# Mutations in a minibinder designed against ComEA

Target, competence protein ComEA from an Oceanospirillaceae bacterium: MKFIPFISALCLSLMLSWSPLSFGAGESINLNTANAQEIAEALSGVGPVKALAIIALRDELGGFTDINQLLKVKGIGVSTIQRIGEQIVLE

Starting 64-residue binder: EEDDDDLSDDDRELIDNAAWVYKILKKNGDDELIEMLKAVAKEEFKNKKAYEKLLKKMEKIENS

Predicted starting complex, target first:
Amino acid sequence: MKFIPFISALCLSLMLSWSPLSFGAGESINLNTANAQEIAEALSGVGPVKALAIIALRDELGGFTDINQLLKVKGIGVSTIQRIGEQIVLE
Amino acid sequence: EEDDDDLSDDDRELIDNAAWVYKILKKNGDDELIEMLKAVAKEEFKNKKAYEKLLKKMEKIENS
């Protein structure tokens, strides 16, 4: 049995409770703490599937360190990063 | 496959992203996110043929 599914469930629950700054008040979103719904709602042109792609990439990388890492997601290119990059926080 | 010619560029992008996400989530064993992906993809696809294409890709990934 792996601990990873159990830890993932706990992370999802915590994300609902205490995102400190980006929850609907400002235009900023922390990709390292946001859930898929928050990402899809915050980032124009990023639908639910792309939001899940971002979450999957975050999990594979162990967290984002560079916004250019989003280029791995198909449909997110340099133009998209330039457009949404002002909204993105990586801490 | 002839059905692929009816797909928009947006539908193809969505299929490729969803298949890629499924591959990562299956590798990581994130069953909860896999179910979320399936639910989200079902609602996001406007073209039922595109959704069926995604299901076929997911089946291929599962069998490989």

The site comprised a helical stretch of the target, from P48 to E60, and the loop carrying V73, K74 and G75. In the starting design, binder helix 1 spanned both, while helix 2 lay against target P48, V49 and L52. All structures and binding outcomes here were computed, not measured. Each step introduced binder mutations into the running best and was judged against it.

## Step 1. W20Y and I24V

Together, W20Y and I24V had a favorable predicted effect on binding. In helix 1, W20 had touched target A53, L57 and V73. Y20 exchanged V73 for A56 and E60, hydrogen-bonding to the latter, while V24 preserved the isoleucine's contacts with A56 and E60. Binder N28 also gained a hydrogen bond to target D59. Tyrosine plausibly suited a nonpolar patch with an acidic rim, although neither mutation was isolated. Both were carried forward.

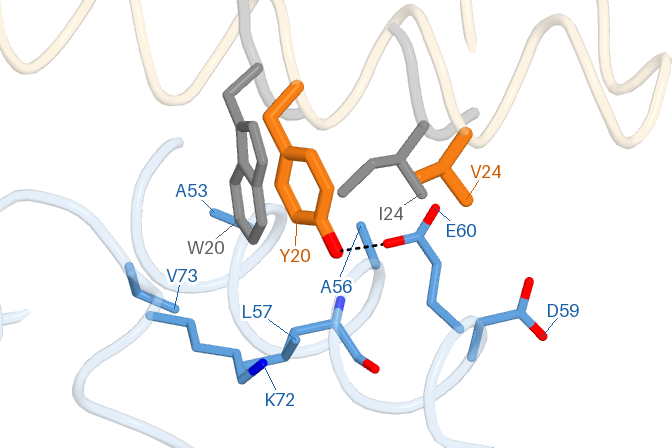
W20Y and I24V near target A53, A56, L57 and E60, with old side chains gray, new ones orange and target residues blue. Dashes in these pictures mark polar contacts in a single prediction; the text counts only contacts that most of the models share.

## Step 2. Y20E

The computed verdict on Y20E was greatly reduced binding. Glutamate held none of the tyrosine's contacts, and binder E13 lost its salt bridge to target K50. Removing the ring and placing a negative charge near target E60 probably both hurt. Y20 was retained.

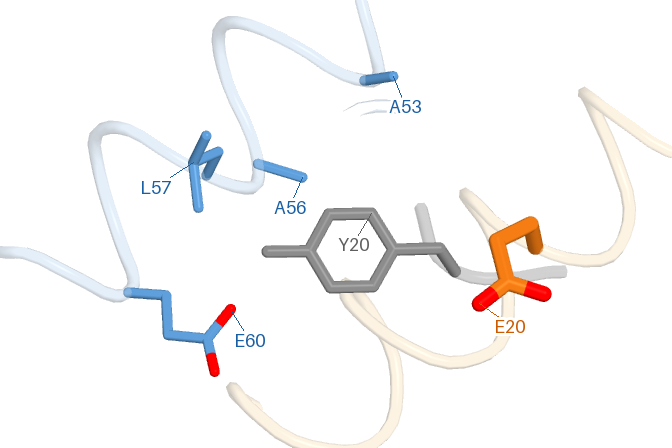
Y20E with target A53, A56, L57 and E60.

## Step 3. A18M and E44D

Introduced into the running best, A18M and E44D produced a predicted loss in binding. M18 in helix 1 reached target V49, which alanine had only grazed. In helix 2, the shorter D44 gave up E44's contact with target P48 and hydrogen bond to the V49 backbone. Neither mutation could be blamed individually, and both were discarded.

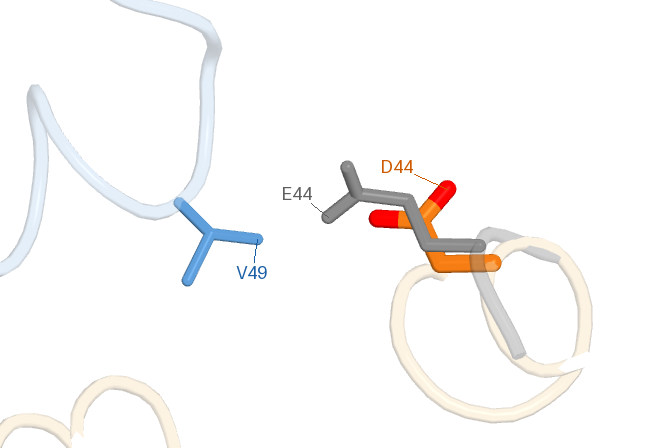
E44D near target V49, with the old binder superposed on the new pose.

## Step 4. L37V and E44D

L37V with E44D was modelled as a loss. This time D44 kept the glutamate's contacts, but the smaller V37 in helix 2 scarcely reached target L52, and binder D16 lost its salt bridge to target K74. Poorer coverage of L52 may have contributed, although binder V40 gained contact with it. The pair was dropped.

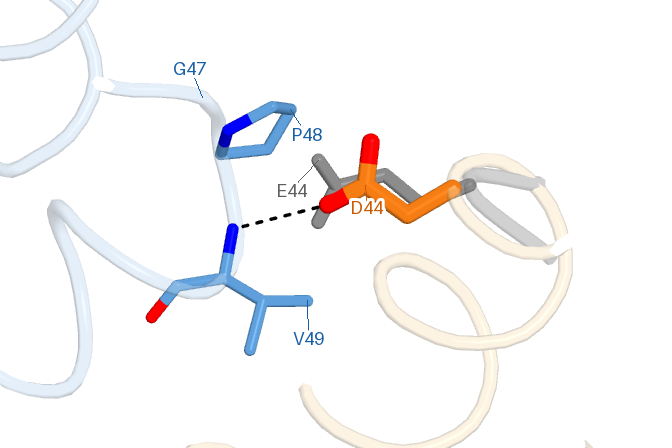
E44D beside target G47, P48 and V49, with the old binder overlaid on the new pose.

## Step 5. N17Q and V21P

The predicted effect of N17Q with V21P was unfavorable. N17 had touched target A53 and hydrogen-bonded to the K74 backbone; the longer glutamine did neither, lying against K50 and K74. P21 kept valine's contacts with target L52 and A53, but proline lacks a backbone NH and may have strained helix 1. Neither was kept.

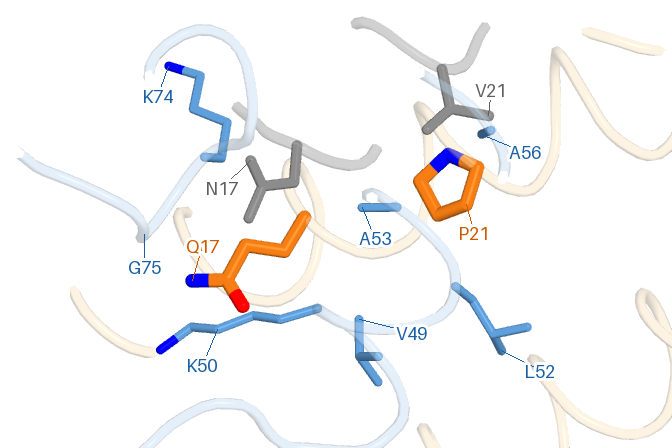
N17Q and V21P among target K50, L52, A53 and K74.

## Step 6. L25F

For L25F, the modelled verdict was improved binding. Leucine at this helix 1 position had made no consistent target contact, whereas phenylalanine rested on target L52, I55 and A56. The larger ring evidently reached nonpolar surface that leucine could not. F25 joined the running best.

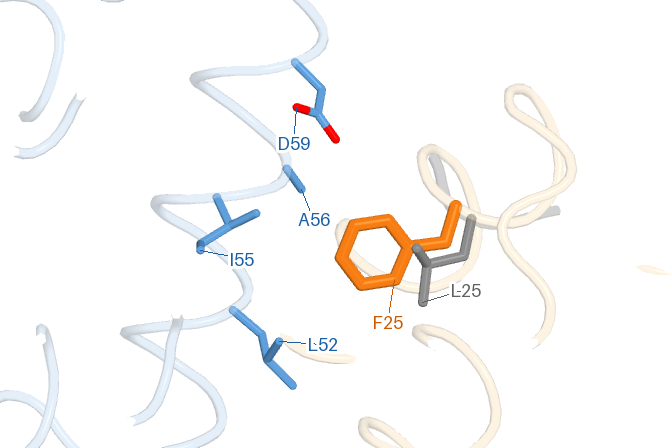
L25F with target L52, I55, A56 and D59.

## Step 7. D16E

D16E produced essentially no change in predicted binding. In this comparison D16, in helix 1, merely touched target K74, while E16 added a salt bridge. Such an ion pair may have gained little over hydration of the separate charges. D16 stayed.

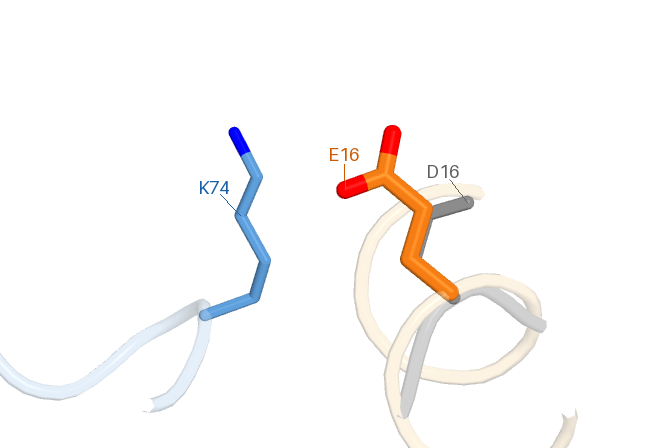
D16E beside target K74.

## Step 8. N17F and E44I

N17F with E44I registered a large predicted loss. Both replaced a polar side chain, at a position that had hydrogen-bonded to the target backbone, with a nonpolar one. The variant could not be placed reliably on the target, so contacts offered no explanation. It was set aside.

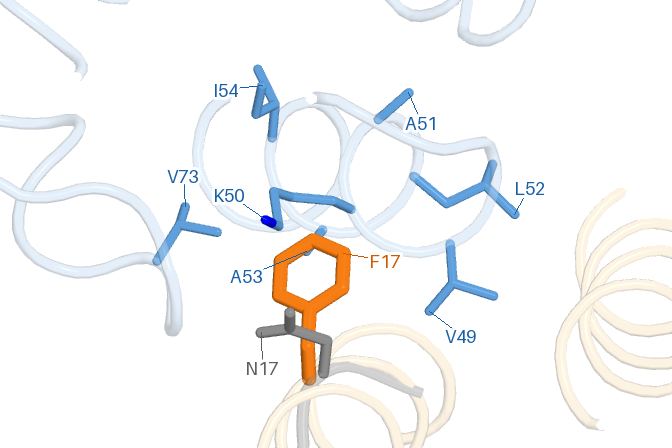
N17F near target V49, K50, A53 and V73, with the variant superposed on the earlier design's pose.

## Step 9. E44S

The computed effect of E44S was about null. Serine only brushed target V49, losing the P48 contact and the backbone hydrogen bond, while binder V40 gained contact with V49. E44's interactions thus appeared dispensable, suggesting that the partner mutations mattered in steps 3, 4 and 8. E44 remained.

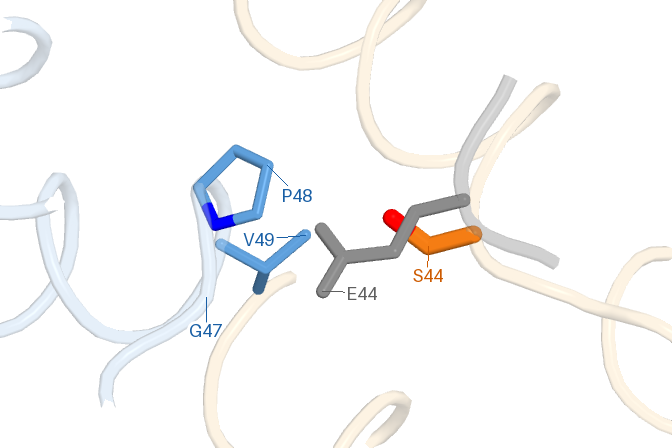
E44S near target G47, P48 and V49.

## Step 10. N17W

The prediction for N17W was sharply reduced binding. Tryptophan touched target A53, K72, V73 and K74 but lacked asparagine's hydrogen bond to the K74 backbone. The salt bridge from binder E13 to target K50 and the hydrogen bond from Y20 to target E60 also vanished. Consistent with the glutamine and phenylalanine variants, this position seemed to need a compact polar group. N17 was retained.

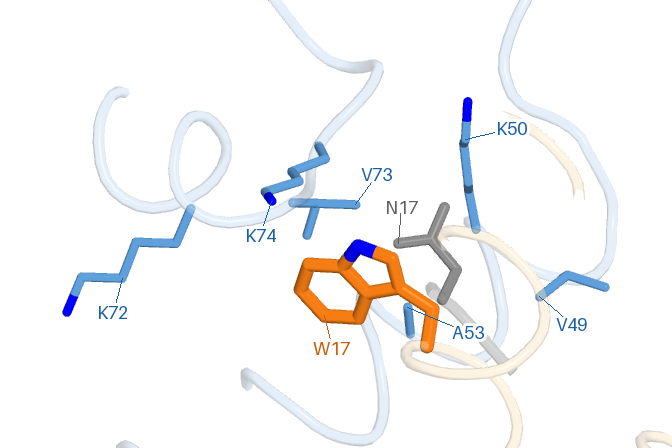
N17W among target A53, K72, V73 and K74.

## Step 11. D16E and Y20I

Adding D16E and Y20I to the running best lowered predicted binding. E16 again paired with target K74, but I20 lost the tyrosine's hold on target A56, L57 and E60. Because D16E alone was neutral, Y20I was the likely cause: hydrophobicity without an aromatic ring's reach seemed insufficient. Both were discarded.

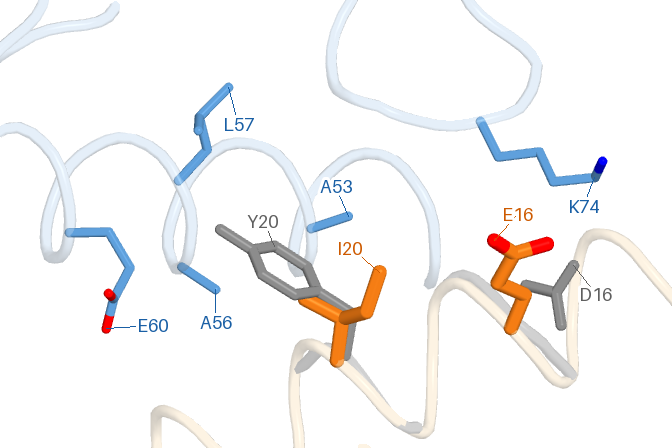
Y20I and D16E with target A56, L57, E60 and K74.

## Step 12. D30K

D30K was modelled as roughly neutral. Binder D30, in a loop, had sat near the like-charged target D59. Lysine removed that pairing but hardly touched D59, suggesting that the repulsion had cost little. The running best was unchanged.

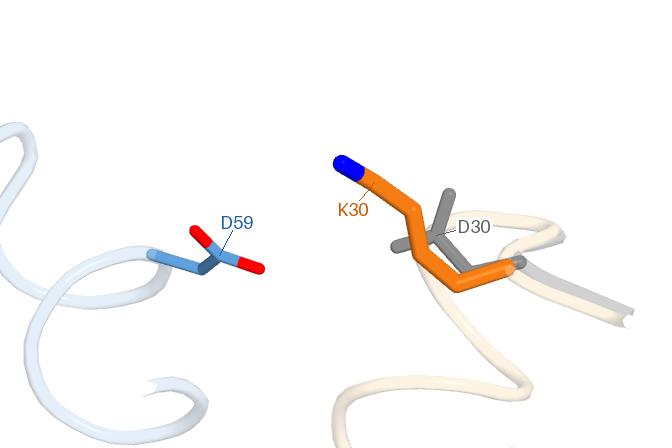
D30K near target D59.

## Step 13. L14K and V21A

The predicted effect of L14K with V21A was favorable. In helix 1, K14 largely gave up leucine's contact with target V49, and A21 kept L52 but lost A53. Binder V40 gained contacts with target V49 and L52, while E44 lost its backbone hydrogen bond. Less bulk against the target may have let helix 2 settle differently, but the contacts did not clearly explain the gain. Both mutations were carried forward.

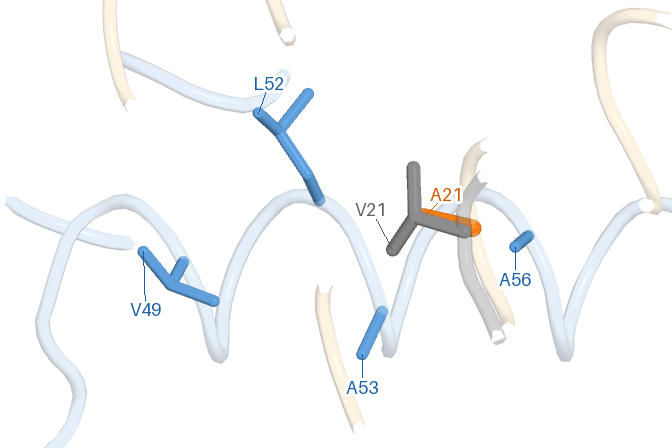
V21A with target V49, L52, A53 and A56.

## Step 14. K14T and V40A

The computed verdict on K14T with V40A was reduced binding. T14 lay against target V49, while A40 kept only P48 of valine's partners, losing V49 and L52. Binder A21 and M36 also lost L52. Thinner nonpolar packing was a plausible cause, though V40A was not isolated. The pair was dropped.

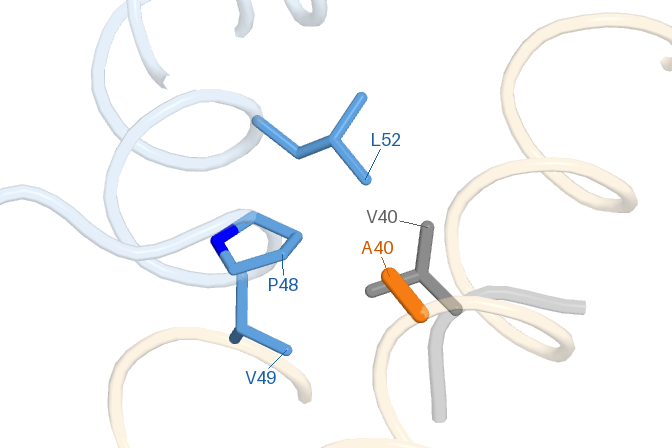
V40A facing target P48, V49 and L52.

## Step 15. K14T

On its own, K14T also produced a predicted loss. Threonine contacted target V49, but binder V40 lost V49 and L52, and E44 lost target P48. As with the original leucine, contact from position 14 may have come at the expense of helix 2. K14 stayed.

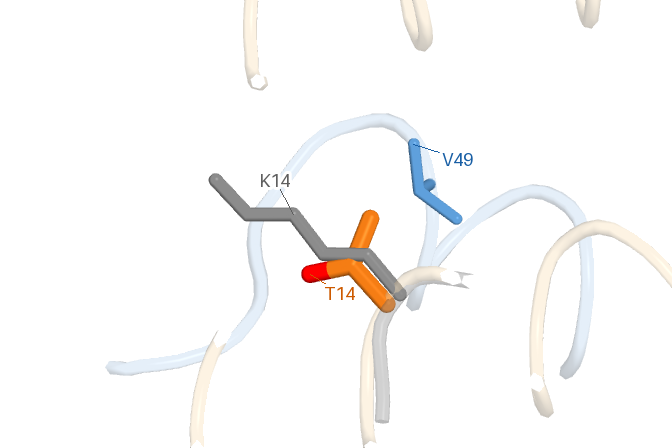
K14T beside target V49.

## Step 16. D3N and D16E

D3N with D16E was computed to be about neutral. Position 3, in a binder loop, had no lasting target contact with either residue. Here D16 had a salt bridge to target K74 and E16 only touched it, again suggesting that this bridge mattered little. Neither mutation was adopted.

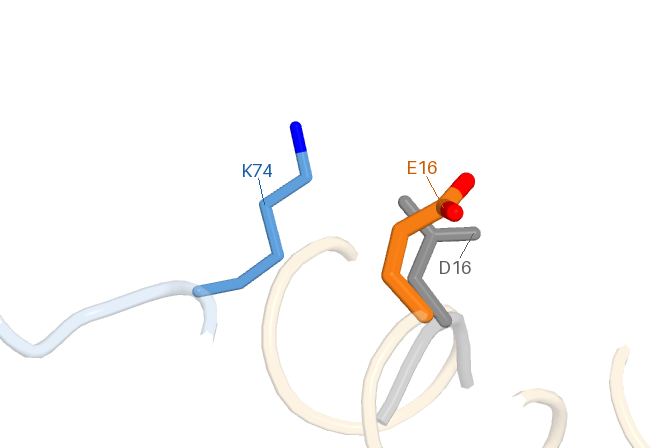
D16E next to target K74.

## Step 17. D16E and K48E

The predicted effect of D16E with K48E was essentially null. Binder position 48, in helix 3, made no stable target contact with either charge. E16 lost target K74 altogether, without apparent cost. The running best stood.

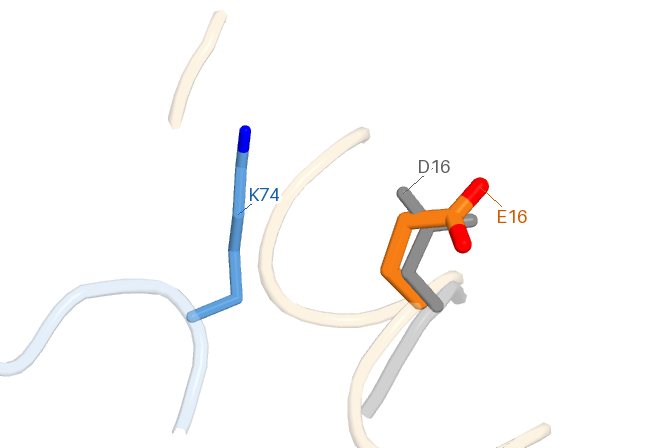
D16E and target K74.

## Step 18. K14T and L33K

For K14T with L33K, the modelled verdict was reduced binding. In helix 2, L33 had grazed target L52, I55 and D59, whereas K33 lay against I55. T14 again touched target V49, while binder V40 lost L52 and E44 lost P48. K14T alone had been unfavorable, so the role of L33K remained unresolved. Both were discarded.

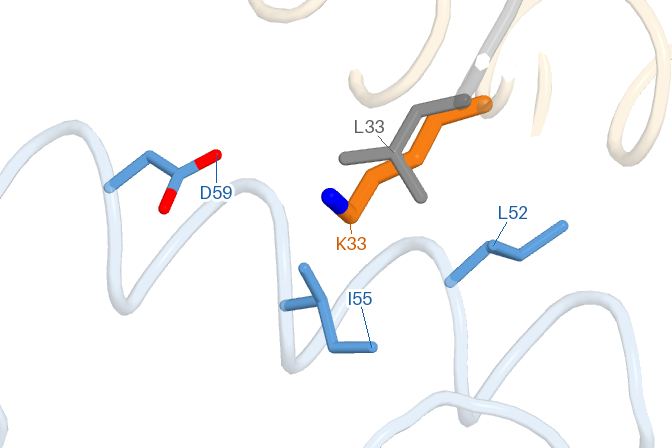
L33K near target L52, I55 and D59.

## The final design and the target's preferences

The best design, from step 13, carried L14K, W20Y, V21A, I24V and L25F. It was predicted to bind far better than the start, with a confidently modelled interface.

Final sequence: EEDDDDLSDDDREKIDNAAYAYKVFKKNGDDELIEMLKAVAKEEFKNKKAYEKLLKKMEKIENS

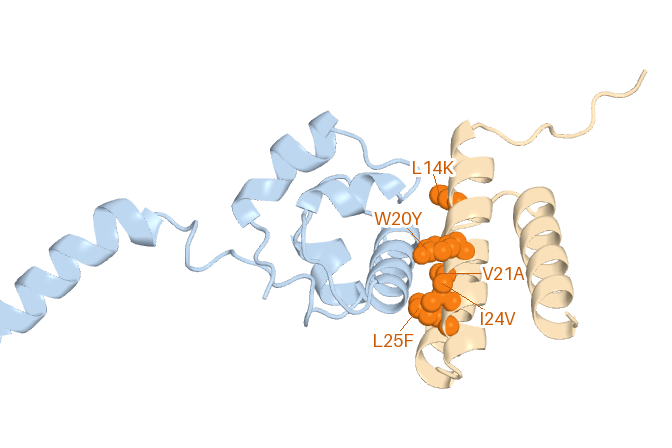
The final complex, with the target pale blue, the binder pale orange and side chains differing from the start as orange spheres.

The predictions favored nonpolar coverage of the target helix. Binder F25 reached target L52, I55 and A56, while A21, M36, L37 and V40 surrounded L52 and V24 met A56 and E60. Position 20 was best served by an aromatic ring, with tyrosine covering target A56 and L57 and hydrogen-bonding to E60. At the target loop, the models preferred a compact asparagine at position 17, bonded to the K74 backbone, with binder E13 nearby pairing with target K50.

The predictions disfavored bulk at position 17, glutamate or isoleucine at 20, and threonine in place of lysine at 14. Variants with proline at 21 or smaller residues at 37 or 40 also fared worse, though only in combinations. Adjusting the polar side chains at 16, 30 and 44 offered no predicted advantage.